Student: The target is an orphan protein whose site mixes acidic side chains, exposed backbone and aromatic rings. How can a minibinder satisfy such different groups at once?

Target: MSYPKIIIYNEEIEIAHQQSDVDCFLYGISEHEQKNVRVLEESGTYHTLLGKACQPLSADELGVYVKHYLANEGQCCLSKIQQLSPQQAFDLLAIN

Starting binder: GPRELTPEERRRRDIYRSARNEARRLERAKEQGGSLRDFVNMLEEKSRNKELLYIFREELEERGVDPDAPEAADIAIEVLEELSERYRPPPQ

Modelled complex:
Amino acid sequence: MSYPKIIIYNEEIEIAHQQSDVDCFLYGISEHEQKNVRVLEESGTYHTLLGKACQPLSADELGVYVKHYLANEGQCCLSKIQQLSPQQAFDLLAIN
Amino acid sequence: GPRELTPEERRRRDIYRSARNEARRLERAKEQGGSLRDFVNMLEEKSRNKELLYIFREELEERGVDPDAPEAADIAIEVLEELSERYRPPPQ
Repeated sequence: MSYPKIIIYNEEIEIAHQQSDVDCFLYGISEHEQKNVRVLEESGTYHTLLGKACQPLSADELGVYVKHYLANEGQCCLSKIQQLSPQQAFDLLAIN
Repeated sequence: GPRELTPEERRRRDIYRSARNEARRLERAKEQGGSLRDFVNMLEEKSRNKELLYIFREELEERGVDPDAPEAADIAIEVLEELSERYRPPPQ
């Protein structure tokens, strides 16, 4: 079991530090729609909840989702977030 | 700026993040026909932020919310949004 990991569904993105974080994130997402959840590992690899490799987010997409998340937290000076690598996303979500 | 939050600042940020996230999750669950009762049961079982859960439940009790009532989820979403605003970090 590898934590932390980043969980992504549509435009929602969160860092999970343990399984209960994942369970909370999945609440209200139907079994059918859970197939569209992506998991980003610290290694930079993406997989489904069942562990099958899946299409990564582009650096642009990852930047947009993290920027949206941080804007909801009232962070300022977000205009510089244009593209993010997986490691940068982990750094921003774990600290901010 | 530096990320060295005091323990109290970290506690408040964690409550803020939990409240905001749970408001979105409850809104999503409501769209799927989920009840406030089932949502609260999920939080009791799974949530790591016990302090938010305690505050949230106290607010619902204070308002006399029936978790099976048709309006319960809407009221609870408002409570969670109010809690997130209460704990929102000050701007930089």

Tutor: We can follow changes to the binder, keeping a mutant only if it beats the running best, initially this starting design. Every structure and binding effect here is computed, not measured.

Student: Should Asp38→Ser + Lys46→His + Glu58→Lys bind worse than the running best?

Tutor: Yes, it is predicted to bind worse, with no reliable pose. Lys46, on the second helix, forms a salt bridge with target Asp23, which a shorter, mostly neutral histidine probably cannot sustain. The other positions contribute little direct contact.

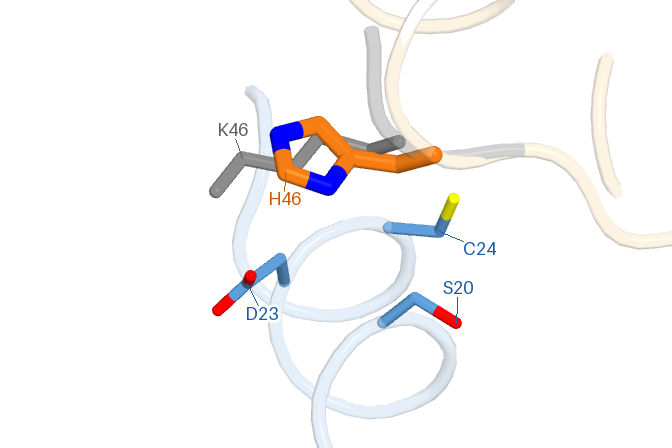
Lys46→His near target Ser20, Asp23 and Cys24, with the old side chain gray, the new one orange and target residues blue. The close-ups each come from a single predicted structure, whose polar contacts are dashed; the description keeps to bonds found in a majority of the models.

Student: Would Arg17→Glu + Arg88→Met lose grip?

Tutor: Yes, its predicted grip loosens, and its placement is uncertain. Arg17, on the first helix, pairs with target Glu73, which glutamate would likely repel. Methionine also cannot reproduce Arg88's hydrogen bond to the target's Asn72 backbone.

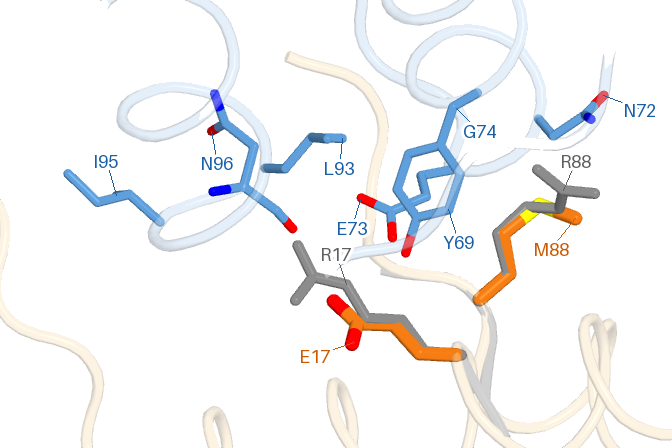
Arg17→Glu + Arg88→Met on the earlier pose, near target Asn72, Glu73 and Asn96.

Student: What does Arg3→Met + Arg25→Phe + Ser47→Met do to predicted binding?

Tutor: Decline. No dependable pose emerges. Arg25 pairs with target Glu14 and hydrogen-bonds to the target's Cys24 backbone. Phenylalanine can do neither, making it the likeliest cause.

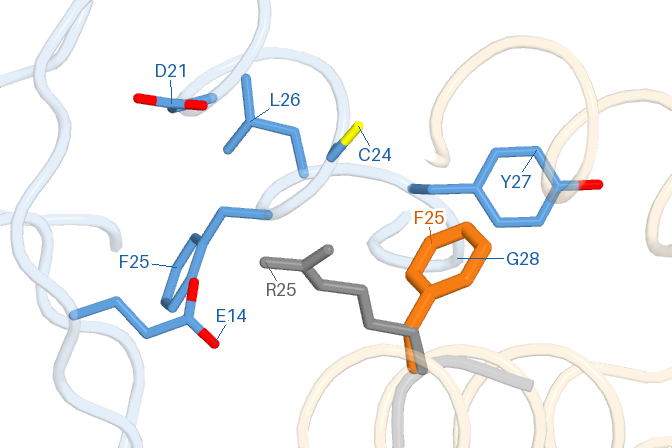
Arg25→Phe on the earlier pose, near target Glu14, Cys24 and Phe25.

Student: Should Arg3→Ile + Glu22→Asn + Ala72→Gly bind worse?

Tutor: No, it should bind far better in the model, and becomes the running best. None of these positions steadily touches the target, before or after. Elsewhere, binder Arg24 gains packing against target Glu12, while binder Asn21 loses its hydrogen bond to target Glu14. The contacts do not explain so large a gain.

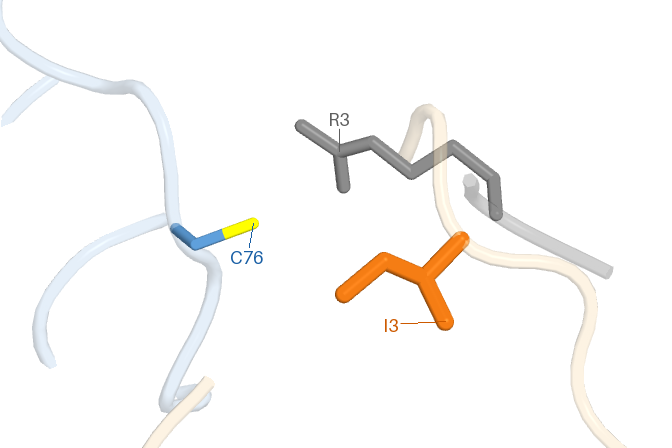
Arg3→Ile near target Cys76, with the old binder laid onto the new pose.

Student: Would Ile3→Ala + Arg25→Val lose grip?

Tutor: Yes, its predicted grip loosens greatly, with no trustworthy pose. Ile3 has no steady contact, so I suspect valine, which lacks the reach and charge for target Glu14.

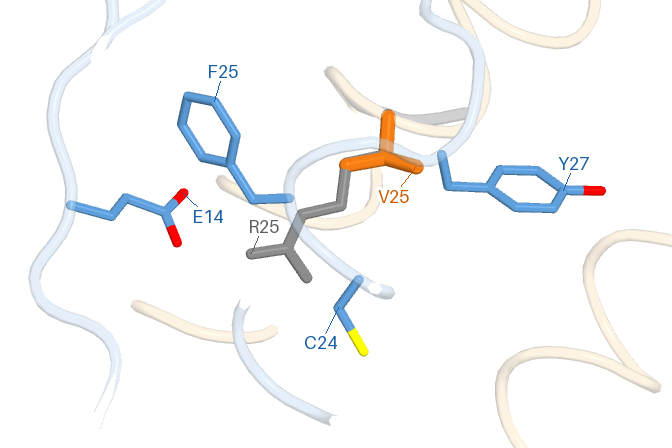
Arg25→Val on the earlier pose, near target Glu14 and Cys24.

Student: What is the verdict on Arg24→Tyr + Ala29→Tyr?

Tutor: A steep predicted decline, without a settled pose. Tyrosine cannot replace Arg24's salt bridges to target Glu12 and Glu14, and a ring may not fit where little Ala29 rests against target Tyr27.

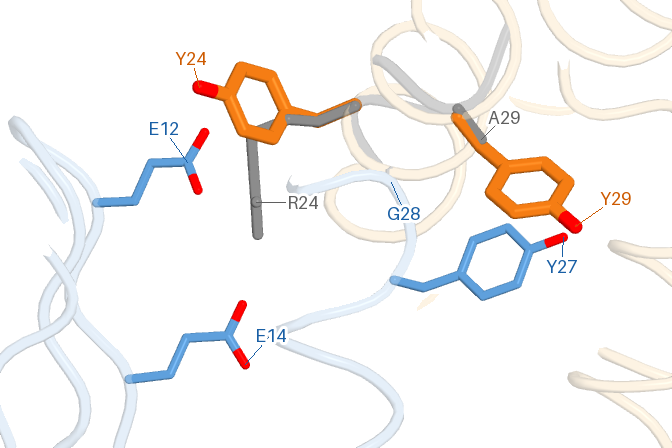
Arg24→Tyr + Ala29→Tyr on the earlier pose, near target Glu12, Glu14 and Tyr27.

Student: Should Ala29→Glu + Asp38→Tyr + Phe39→Tyr bind worse?

Tutor: Yes, it is expected to bind worse. Ala29 and Phe39 nestle against target Tyr27, which also hydrogen-bonds to Phe39's backbone. The mutant docks differently, with all three positions out of steady contact. Larger, more polar groups may suit that ring poorly.

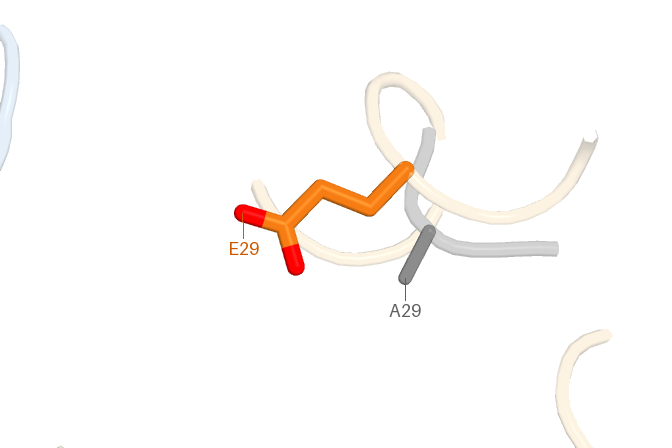
Ala29→Glu with the old binder laid onto the new pose, and no target residue close enough to draw.

Student: Would Tyr16→His + Met42→Phe + Ser47→Leu lose grip?

Tutor: No, its predicted grip tightens, and it becomes the running best. Phe42 keeps methionine's packing against target Cys24 and Tyr27 and adds Asp23, so its broad ring may cover this patch better. His16 retains the hydrogen bond to the target's Asn72 backbone, Leu47 only grazes the target, and binder Gln32 now hydrogen-bonds to the target's Gly28 backbone. No single change can claim the credit.

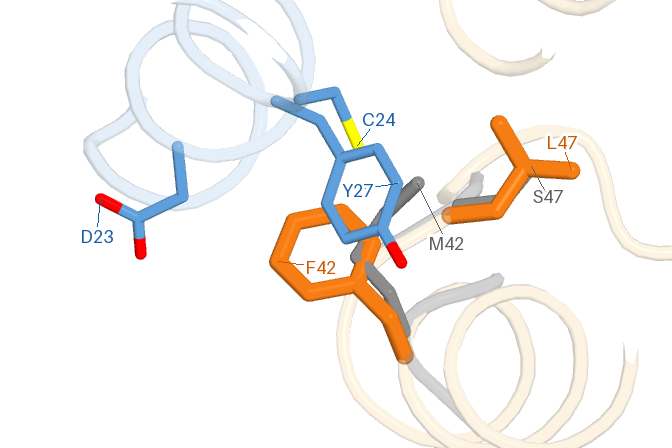
Met42→Phe + Ser47→Leu near target Asp23, Cys24 and Tyr27.

Student: What is predicted for His16→Tyr + Asn41→Asp?

Tutor: Improvement. This is the new running best. The restored Tyr16 lies against target Glu73 but lacks histidine's bond to Asn72, and Asp41 makes no steady contact. Binder Arg20 gains a hydrogen bond to the target's Tyr69 backbone as binder Arg17 loses one to that residue. These trades leave the cause unclear.

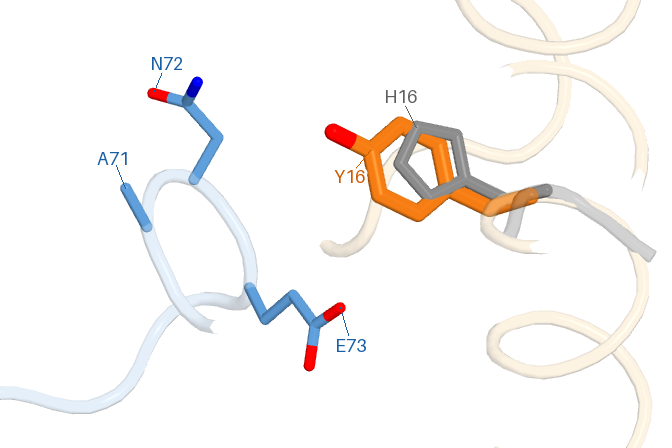
His16→Tyr near target Ala71, Asn72 and Glu73.

Student: Should Arg17→Phe + Arg28→Lys + Arg48→Tyr bind worse?

Tutor: Yes, it is predicted to bind worse. The arginines pair with target Glu73, Glu12 and Asp21, respectively. The mutant sits differently and loses those salt bridges, with Phe17 now against target Phe25 and its neighbours. Even Lys28, still positive, leaves Glu12.

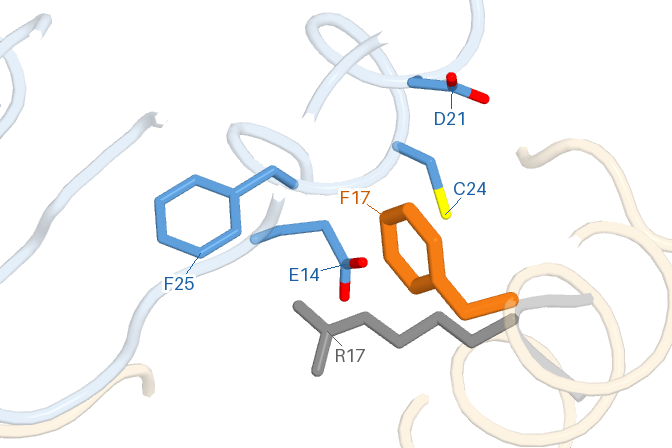
Arg17→Phe near target Glu14, Asp21, Cys24 and Phe25, with the old binder laid onto the new pose.

Student: Would Asn21→Asp + Arg24→His + Leu47→Thr lose grip?

Tutor: Yes, its modelled grip loosens. His24 hydrogen-bonds to target Glu12 but forms no salt bridge, while Asp21 puts negative charge beside target Glu14. Both plausibly hurt at this acidic patch. Position 47 stays marginal.

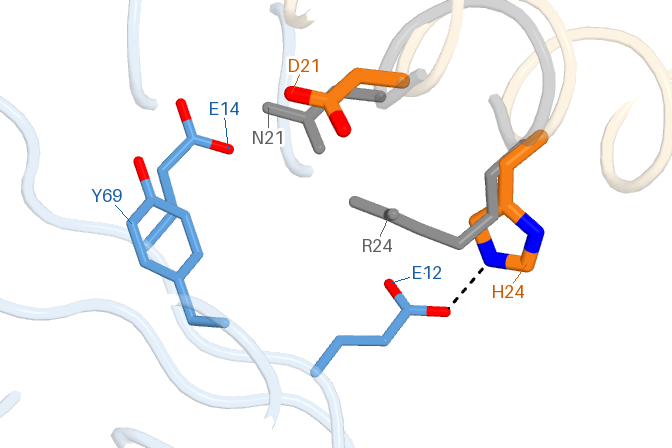
Arg24→His + Asn21→Asp near target Glu12, Glu14 and Tyr69.

Student: What is the verdict on Arg24→Asn + Phe42→Leu + Pro91→Gln?

Tutor: A large predicted decline, with no reliable pose. Neutral asparagine cannot form salt bridges with the target's glutamates, and leucine offers target Tyr27 less surface than phenylalanine. Either could matter, whereas Pro91 only brushes the target.

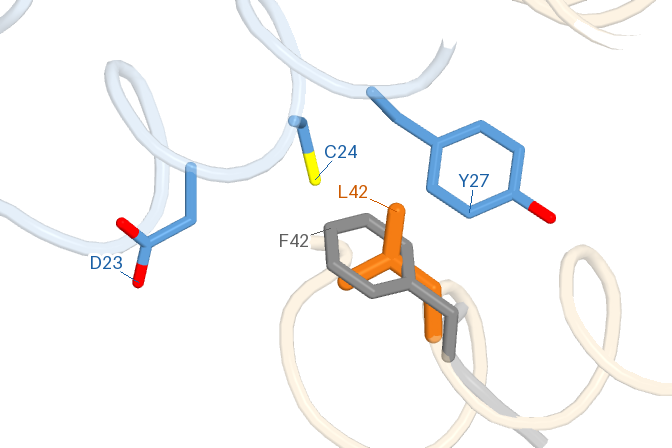
Phe42→Leu near target Asp23, Cys24 and Tyr27.

Student: Should Gln32→Arg + Phe42→Met + Leu47→Ser bind worse?

Tutor: Yes, far worse by prediction. Met42 gives up the packing against target Asp23, and Arg32 trades the backbone bond at target Gly28 for contact with Ser30. This fits a preference for Phe42 without isolating it.

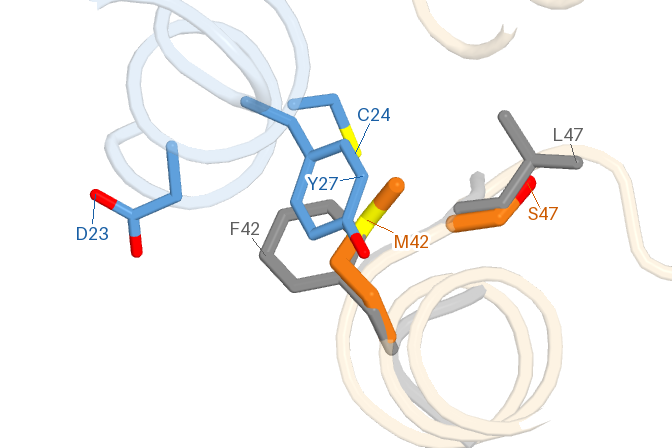
Phe42→Met + Leu47→Ser near target Asp23, Cys24 and Tyr27.

Student: Would Arg25→His + Arg28→Thr lose grip?

Tutor: Yes, its predicted grip loosens sharply, and no convincing pose remains. These arginines pair with target Glu14 and Glu12 while donating hydrogen bonds to the target's backbone at Cys24, Phe25 and Tyr27. Shorter side chains probably cannot do both jobs.

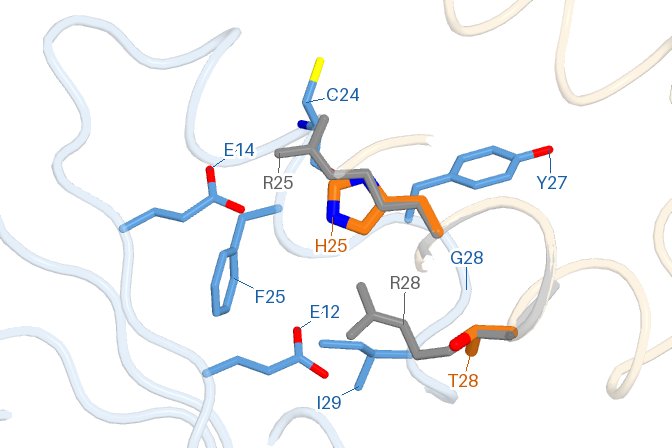
Arg25→His + Arg28→Thr on the earlier pose, near target Glu12, Glu14, Phe25 and Tyr27.

Student: In brief, what does Arg20→Lys + Arg25→Val + Gln92→Glu do?

Tutor: It brings a large predicted decline. Lys20 touches target Asn72 but loses arginine's links to Glu73 and the Tyr69 backbone, suggesting that charge alone is insufficient. Val25 keeps only the packing against target Tyr27, and Glu92, at the binder's tail, loses the backbone bond to target Gly74.

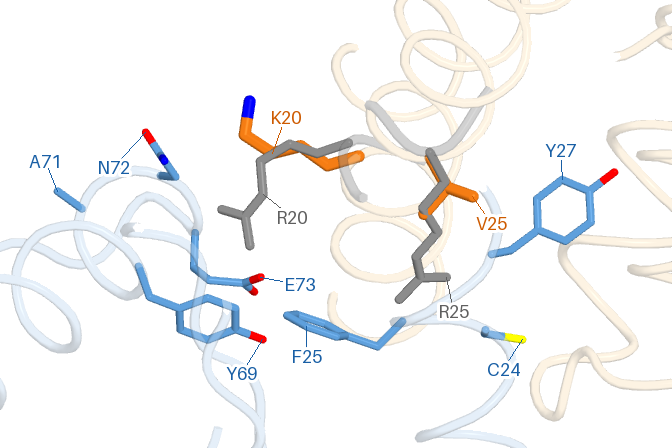
Arg25→Val + Arg20→Lys near target Cys24, Tyr27, Tyr69 and Glu73.

Student: Should Arg28→Gln + Arg48→Val bind worse?

Tutor: Yes, it is expected to bind far worse. The salt bridges to target Glu12 and Asp21 vanish and the binder docks differently, with Val48 against target Glu73 and Gly74. The arginines may help fix its orientation.

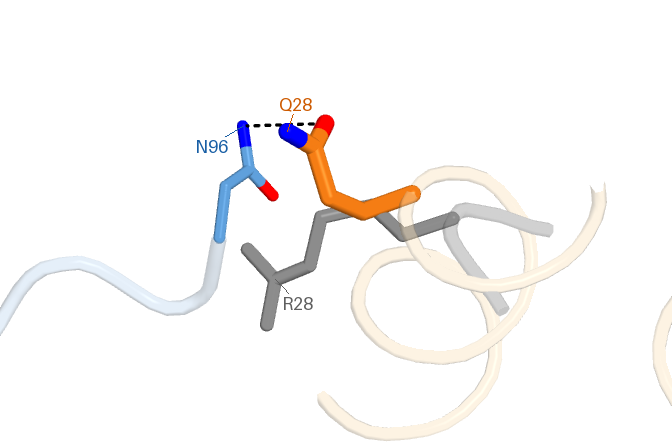
Arg28→Gln near target Asn96, with the old binder laid onto the new pose.

Student: Would Arg10→Leu + Pro89→Leu lose grip?

Tutor: Yes, its computed grip loosens. Arg10 only skims target Ile95, while Pro89 rests on target Glu73. Neither leucine makes steady contact, and binder Arg20 loses its bond to target Tyr69. Proline's rigidity may help position the tail.

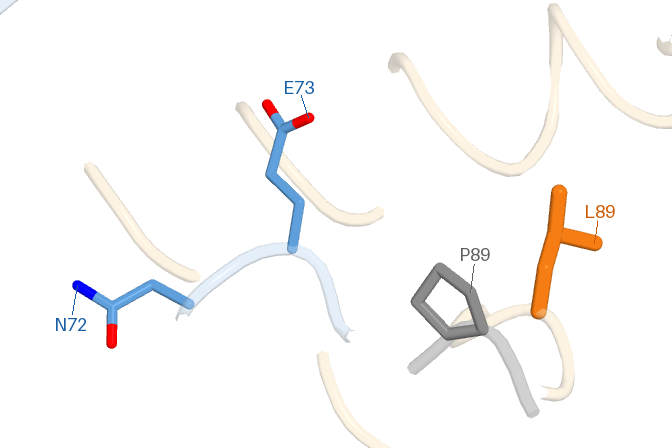
Pro89→Leu near target Asn72 and Glu73.

Student: What is the verdict on Ala29→Leu + Lys46→Pro?

Tutor: A steep predicted decline. The pose changes, and these positions lose their contacts with target Tyr27, Ser20 and Asp23. Proline removes the charge and may disrupt the helix, while leucine may crowd the ring.

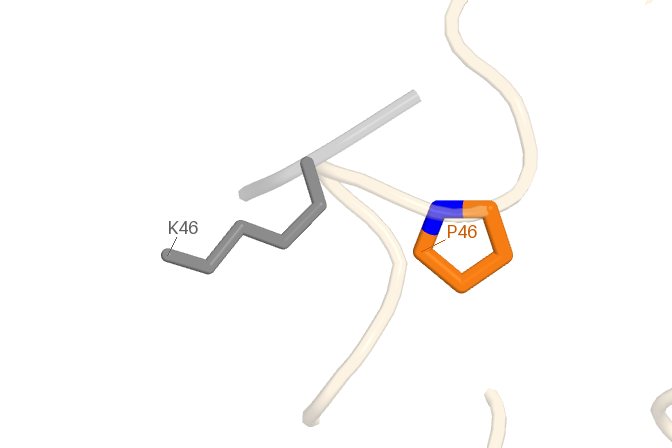
Lys46→Pro with the old binder laid onto the new pose, and no target residue close enough to draw.

Student: Should Ile3→Leu + Pro91→Thr bind worse?

Tutor: Yes, far worse in the model. Position 3 still has no steady contact, and Thr91 actually gains packing against target Gly74. Binder Arg13 and Arg20 lose hydrogen bonds to the target's backbone, but binder Tyr16 gains one. The contacts hardly account for a drop this large.

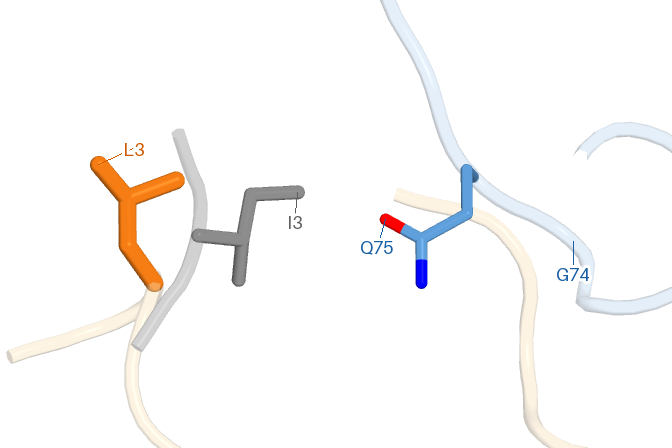
Ile3→Leu, shown with target Gly74 and Gln75.

Student: Which design is best overall?

Tutor: The one carrying Arg3→Ile + Glu22→Asn + Asn41→Asp + Met42→Phe + Ser47→Leu + Ala72→Gly. It is predicted to bind far better than the start, with a confidently modelled interface.

Final binder: GPIELTPEERRRRDIYRSARNNARRLERAKEQGGSLRDFVDFLEEKLRNKELLYIFREELEERGVDPDAPEGADIAIEVLEELSERYRPPPQ

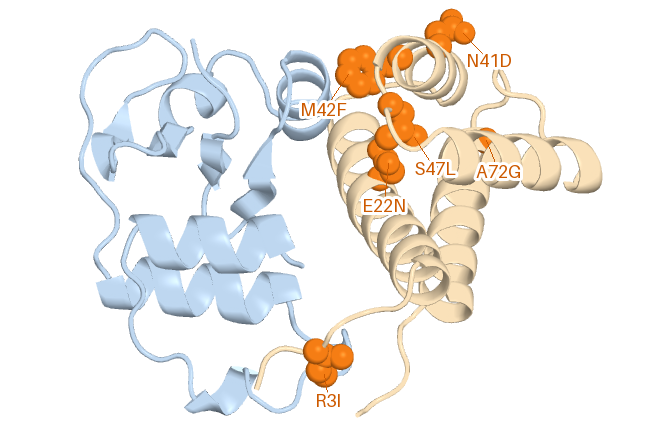
The final complex, with the target pale blue, the binder pale orange and side chains that differ from the start as orange spheres.

Student: So what does this target want from a binder?

Tutor: The predictions favor arginines along the first helix, where they can reach both acids and backbone: Arg17 and Arg20 for target Glu73, and Arg24, Arg25 and Arg28 for target Glu12 and Glu14. Binder Lys46 and Arg48 supply positive charge for target Asp23 and Asp21. Around target Tyr27, they favor a small Ala29 with aromatic Phe39 and Phe42.

They disfavor shortening or neutralizing those basic side chains, placing acids beside the target's acids, and adding bulk at binder position 29. Ile3 and the tail prolines also seem worth keeping, though the reasons are less clear. Since every mutant combines changes, each single-position preference remains an inference.